Variants of a minibinder against toxin CcdB

The target was toxin CcdB from Burkholderiales: MARFDVYRHPDTALRKLTPYLLDVQNNFIDRVASRVVIPLRHAAAFGPRMRDLNPLFDIAGEDVVLDSAALAAFPAAGLKQPVASLLTHRDDIVVALDTLFGSY

The starting binder was: SSDEEEREELFREVDRYQLAFAELFRRMQGVRDPEIRRDFRELMAALLVFILSADSREELEAAFRRFERIFRRFLRKHRERFPDLHRRIFG

Computed backbone of the complex, before any changes:
């Protein structure tokens, strides 16, 4: 698993609104019970988005929004076989995190 | 080996503090006290450095120890507001 890997949400009931989870955990930390993740919501179901806080991405032809305010710890055992990577969008993700943390 | 045991201990500590931080983060959505919010910004900045640190063992551990130090200070200062989190870390 690597930073900015994208996983299908392991709970199939939640995939309607939250198809994926983005892993933002440091690459060196590879044996922890939980990882820091941010949900990726279907863009059509996401309410008004802030351009910097909630960047838009394309995953496998689906438009998804980074719901940065829902940053959470998630069981690592549920994050298996990444389906994509947002590494090329690192700068947008860093801006989103900086925007989130600056709102306090 | 001794190195592997040290890595496993570090990772257990990381997990404990990250879980505590995730819970604190959820609660901070409703906190309006400007002093608590300011102190939380310092803690979040330290977490961001830790999360985004380079893939060097030395940089990672230094960033985590700084985050740990700031988080412990936060919980000591704001013990009455977050007594369960204080207990999780210090108890």
């Amino acid at each position: 698993m690597a930073r900015f890997d994208v996983y299908r949400h392991p709970d199939t009931a939640l995939r309607k609104l939250t198809p994926y989870l983005l892993d933002v955990q440091n690459n060196f930390i590879d044996r922890v019970a939980s990882r820091v993740v941010i949900p990726l919501r279907h863009a059509a179901a996401f309410g008004p988005r802030m351009r910097d806080l909630n960047p838009l991405f394309d995953i496998a032809g689906e438009d998804v929004v980074l719901d940065s305010a829902a940053l959470a710890a998630f069981p690592a055992a549920g994050l298996k076989q990444p389906v994509a990577s947002l590494l090329t969008h690192r700068d947008d993700i860093v801006v989103a995190l900086d925007t989130l943390f600056g709102s306090y | 080996s001794s190195d592997e045991e040290e890595r496993e201990e570090l990772f257990r500590e990381v997990d404990r503090y990250q879980l505590a931080f995730a819970e604190l983060f959820r609660r901070m959505q409703g906190v309006r006290d400007p002093e608590i919010r300011r102190d939380f910004r310092e803690l979040m900045a330290a977490l961001l450095v830790f999360i985004l640190s380079a893939d060097s063992r030395e940089e990672l551990e230094a960033a985590f120890r700084r985050f740990e130090r700031i988080f412990r200070r936060f919980l000591r200062k704001h013990r009455e507001r977050f007594p369960d989190l204080h207990r999780r870390i210090f108890g």

All structures and binding outcomes described here came from computed models of the complex, and none was measured.

The first trial made the mutation D55S in a binder loop, where the aspartate only grazed target F28. Following D55S, the target was predicted to be bound about as well as by the baseline, the best design so far. Serine remained just as peripheral, suggesting that the charge mattered little.

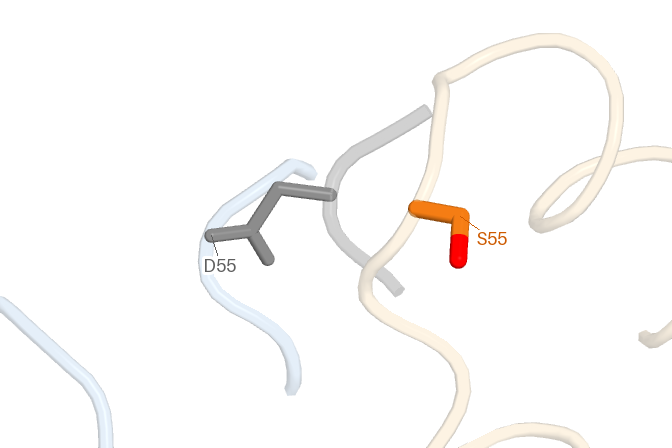
D55S, with the old binder laid onto the new pose, the old side chain gray and the new one orange; target residues, blue in other close-ups, are too distant to appear. Dashes in these pictures mark polar contacts in a single prediction; the text follows the consensus of the predictions, so the two can differ.

L60Y replaced a leucine in the binder's third helix that rested against target N26, F28 and I29. With this mutation, modelled engagement was essentially preserved. Tyrosine met the same loop residues, so its larger ring apparently offered nothing extra.

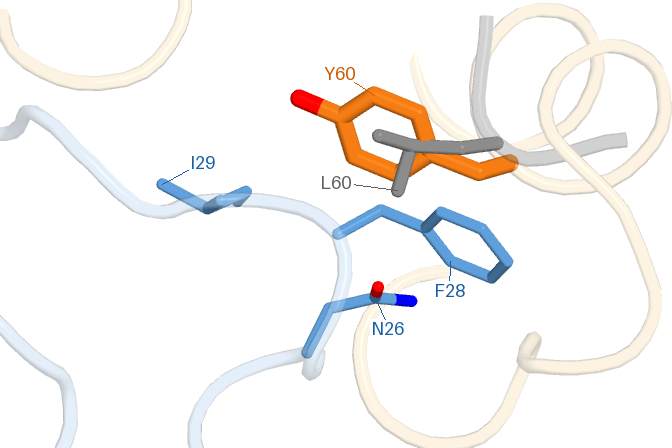
L60Y beside target N26, F28 and I29.

M44R altered the binder's second helix, where methionine lay against target L100 and F101. Predicted affinity decreased relative to the baseline, and the variant could not be placed reliably on the target. The likely cause was the cost of moving a charged group from water into a hydrophobic patch.

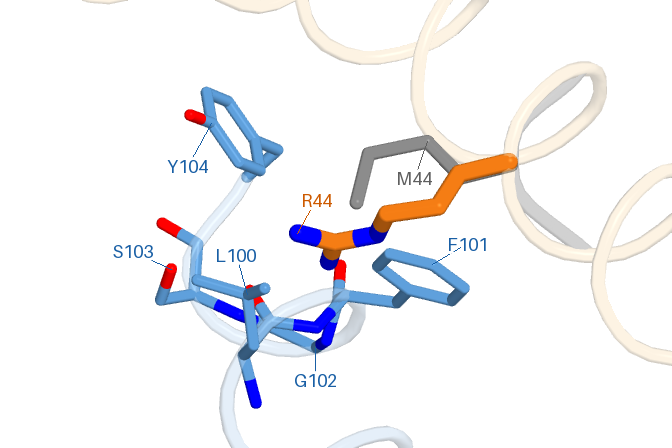
M44R laid onto the earlier design's pose, with target L100, F101, G102, S103 and Y104.

F11L removed a ring in the binder's first helix that touched target F28, I29, R31 and V32. In the prediction, it made little difference to binding. Leucine reached only I29 and R31 of that group, which suggested that the ring's wider coverage was dispensable.

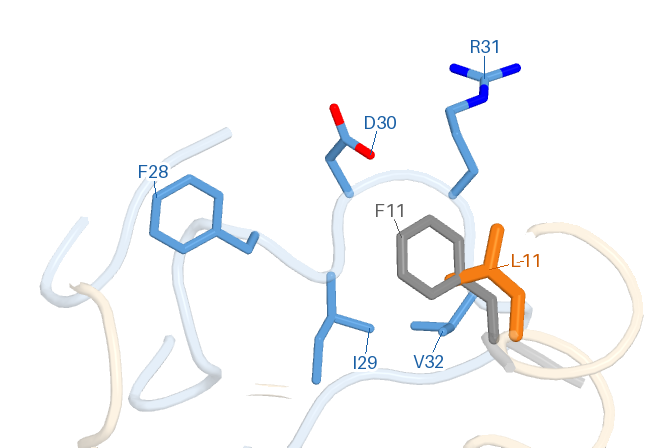
F11L beside target F28 through V32.

D55R reversed the charge of the binder loop residue at the fringe of target F28. The computed binding verdict was steady, leaving the starting design as the baseline. Arginine also scarcely reached the target, consistent with a position indifferent to charge.

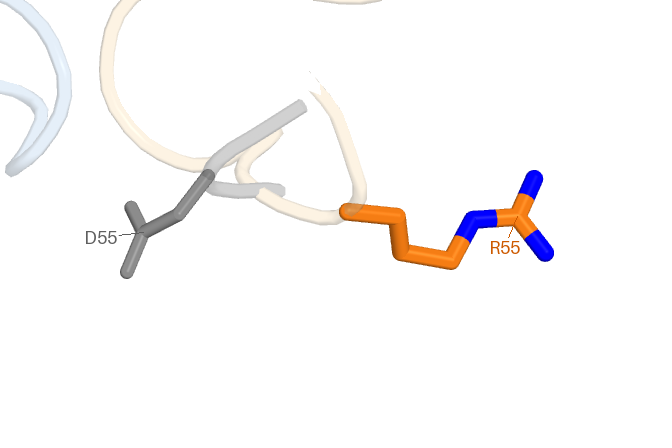
D55R, with the old binder laid onto the new pose and no target residue near enough to draw.

D15N changed an aspartate in the binder's first helix that touched target A33 and hydrogen-bonded to the A33 and S34 backbone and the S34 side chain. Following D15N, the target was predicted to be bound better, and the variant became the baseline. Asparagine kept the bonds to target S34 and lay against V32 and A33, while binder Q18 also bonded to target S34. A neutral amide probably cost less to withdraw from water than a carboxylate.

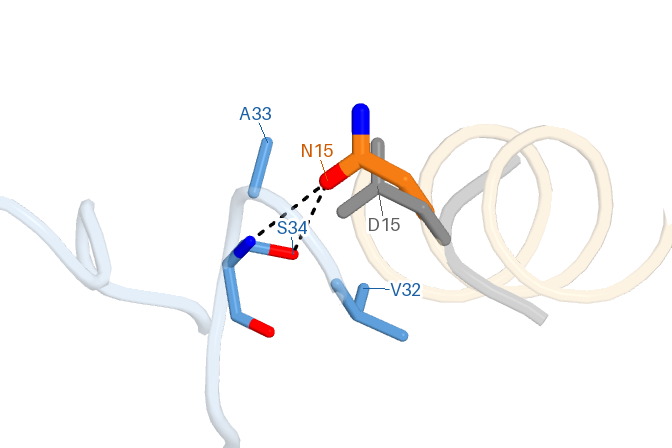
D15N beside target V32, A33 and S34.

L19A shortened a leucine in the binder's first helix that only brushed target S34 and A73. Modelled engagement was severely impaired, and no dependable arrangement of the complex emerged. Such slight contacts did not explain the loss; leucine may have supported the binder's own helix packing.

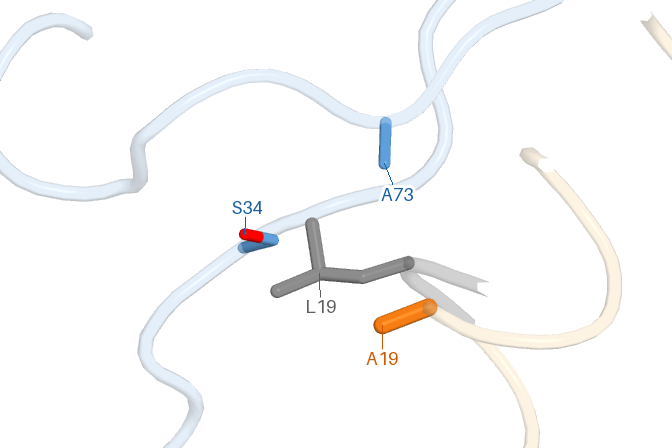
L19A beside target S34 and A73.

M44F returned to the binder methionine, which now touched target F101 and Y104. Predicted affinity increased, and the mutation was carried forward. Phenylalanine contacted target L100, F101 and Y104, while binder R41 and A45 also settled against target F101. A rigid, nonpolar ring seemed to fit this largely aromatic patch better than a flexible chain.

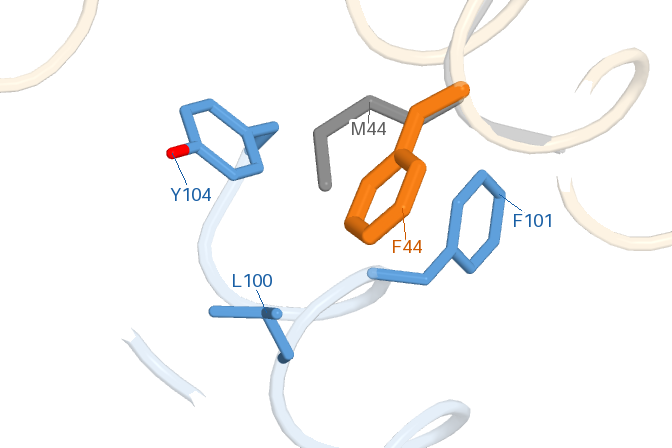
M44F beside target L100, F101 and Y104.

F25L replaced a ring in the binder's first helix that spanned target A69, L71, L100 and Y104. The mutation was predicted to impair binding and was set aside. Leucine retained only target L71 and Y104, and a backbone hydrogen bond between binder I51 and target N26 disappeared. The smaller side chain probably left this broad site underfilled.

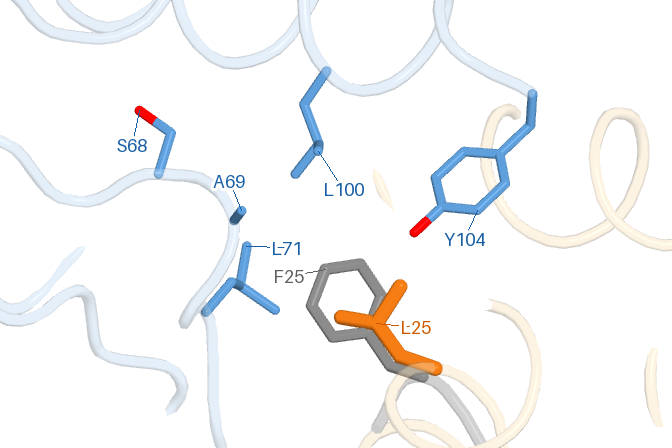
F25L beside target S68, A69, L71, L100 and Y104.

F44Y added a hydroxyl to the binder ring lying among target L100, F101 and Y104. Computed binding worsened, so phenylalanine stayed. Tyrosine hydrogen-bonded to the backbone of target L97 and still touched L100 and F101, but lost Y104. The new bond apparently did not repay the lost packing and the burial of a polar group.

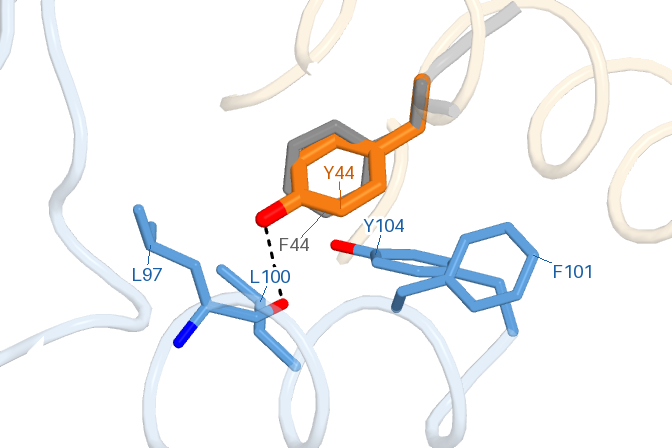
F44Y beside target L97, L100, F101 and Y104.

F11D put an acid in place of the binder ring then touching target I29, R31 and V32. Following F11D, the target was predicted to be bound worse than by the baseline. Aspartate contacted target R31 and bonded to its backbone, but sat near the negatively charged D30. Repulsion and the loss of nonpolar contact probably outweighed that bond, and the mutation was dropped.

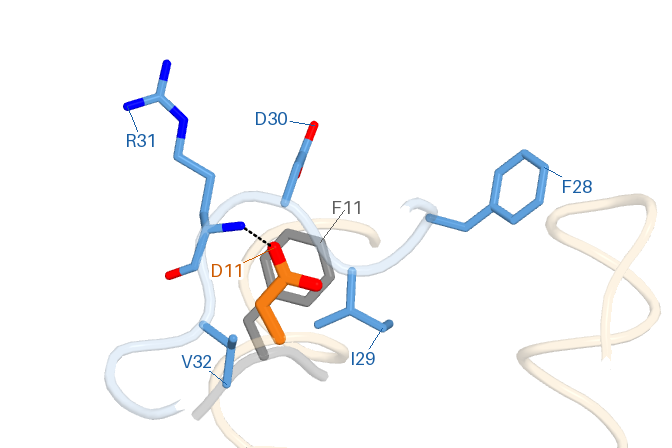
F11D beside target F28 through V32.

The next trial combined N15V and D55W. Binder N15 had touched target V32 and A33 and bonded to S34, whereas binder D55 merely skirted target F28. With both mutations, modelled engagement was greatly impaired, and neither was kept. Valine touched only target A33, and tryptophan hardly reached target N26. Valine's lack of side-chain hydrogen bonding offered a plausible reason, but neither mutation was tested alone.

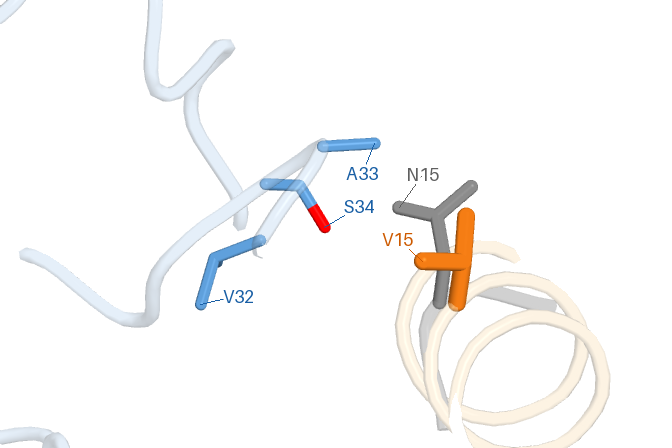
N15V beside target V32, A33 and S34.

A54P changed a binder loop alanine in glancing contact with target R3, N26 and F28. Predicted affinity roughly matched the baseline, which was retained. Proline only grazed target N26. Binder S53 gained a hydrogen bond to that residue while binder L52 lost one to target R3, perhaps an even exchange.

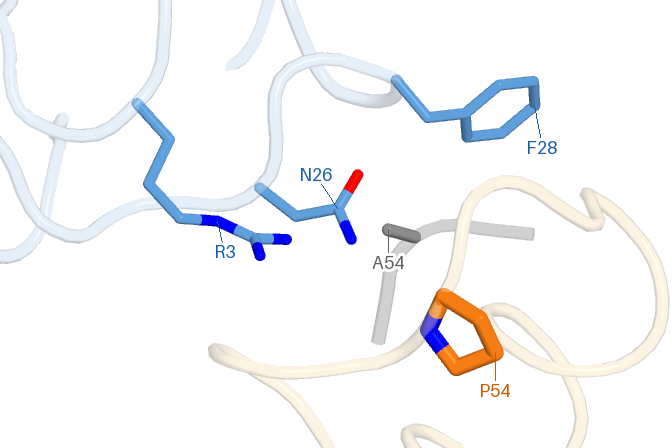
A54P beside target R3, N26 and F28.

F11A cut the binder ring lying on target I29, R31 and V32 down to a methyl group. It was predicted to improve binding and joined the baseline. Alanine still touched target R31 and V32, binder L10 took up contact with target I29, and binder I51 gained contacts with target Q25 and N26. A small, uncharged residue may have let the helices seat better than phenylalanine or leucine allowed, without aspartate's repulsion.

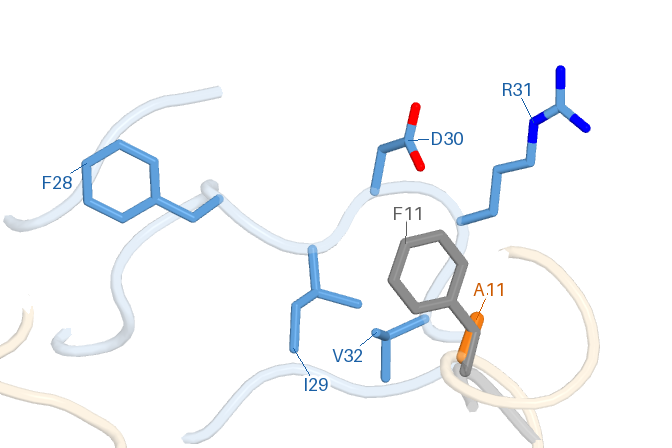
F11A beside target F28 through V32.

I51L altered a residue in the binder's second helix that lay against target Q25 and V36 and used its backbone to hydrogen-bond to target R3 and N26. Computed binding held steady, and isoleucine remained. Leucine preserved the packing and the bond to target R3, though not those to N26. Either isomer seemed to supply adequate nonpolar bulk.

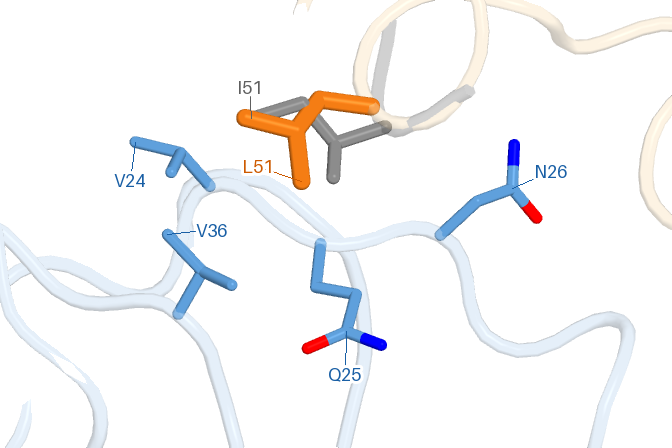
I51L beside target V24, Q25, N26 and V36.

A54P and L60A were then made together. Binder A54 had only skimmed target F28, while binder L60 touched target N26, F28 and I29. Following these mutations, the target was predicted to be bound better, and both were carried forward. Proline now rested on target F28, and the new alanine kept contact with target F28 and I29. A stiffer loop and a smaller neighbor may together have accommodated the target's ring. A54P alone had been neutral on an earlier baseline, and L60A was never isolated, so neither could be given sole credit.

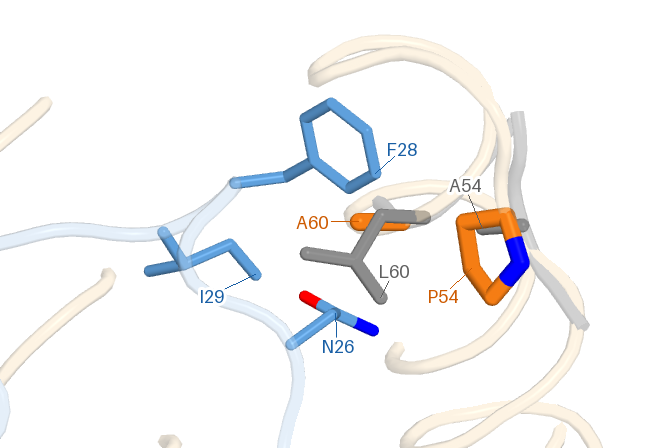
L60A and A54P beside target N26, F28 and I29.

I51L was repeated on this baseline, where the binder isoleucine still touched target Q25 and V36 and bonded to R3 and N26. Modelled engagement was again about the same, and the mutation was not adopted. Leucine once more kept the packing and lost the bonds to target N26, suggesting tolerance of small local shifts.

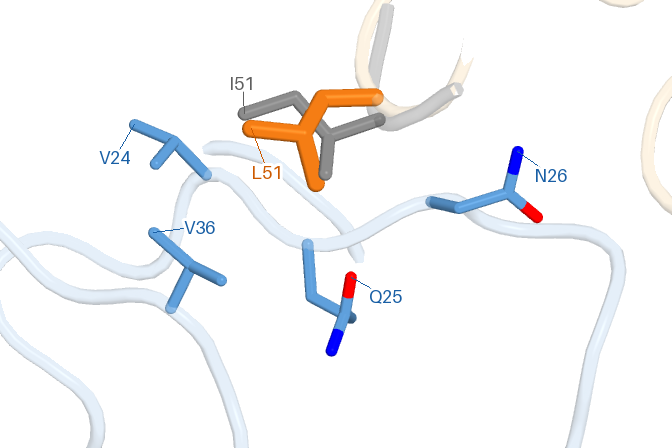
I51L on the later baseline, beside target V24, Q25, N26 and V36.

The best design overall carried F11A, D15N, M44F, A54P and L60A, and was predicted to bind far better than the starting binder. Its sequence was: SSDEEEREELAREVNRYQLAFAELFRRMQGVRDPEIRRDFRELFAALLVFILSPDSREEAEAAFRRFERIFRRFLRKHRERFPDLHRRIFG

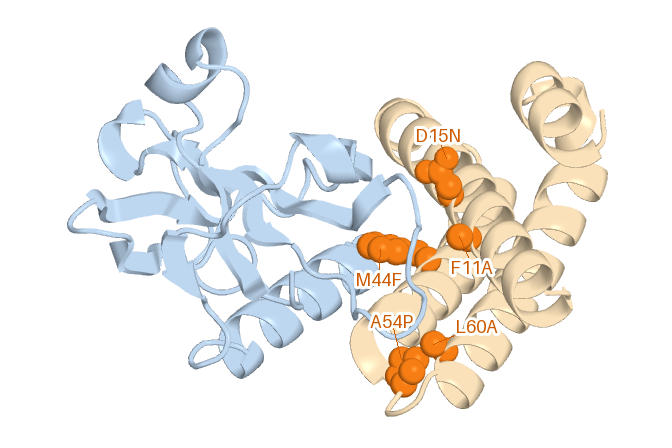
The final complex, with the target pale blue, the binder pale orange and the side chains that differ from the start shown as orange spheres.

Against CcdB, the predictions favored nonpolar rings at binder positions 25 and 44, together covering the patch around target L100, F101 and Y104. They favored a neutral hydrogen-bonding amide at binder position 15, facing target S34, and leucine at binder position 19 despite its slight contact. Along the target loop from F28 to V32, they preferred compact binder residues: alanine at 11, and proline at 54 paired with alanine at 60. Binder position 51 accepted isoleucine or leucine, and 55 accepted serine or either charge.

The changes to avoid in the binder, by these predictions, were a charge or hydroxyl at 44, smaller side chains at 19 or 25, an acid at 11 near target D30, and valine at 15 combined with tryptophan at 55.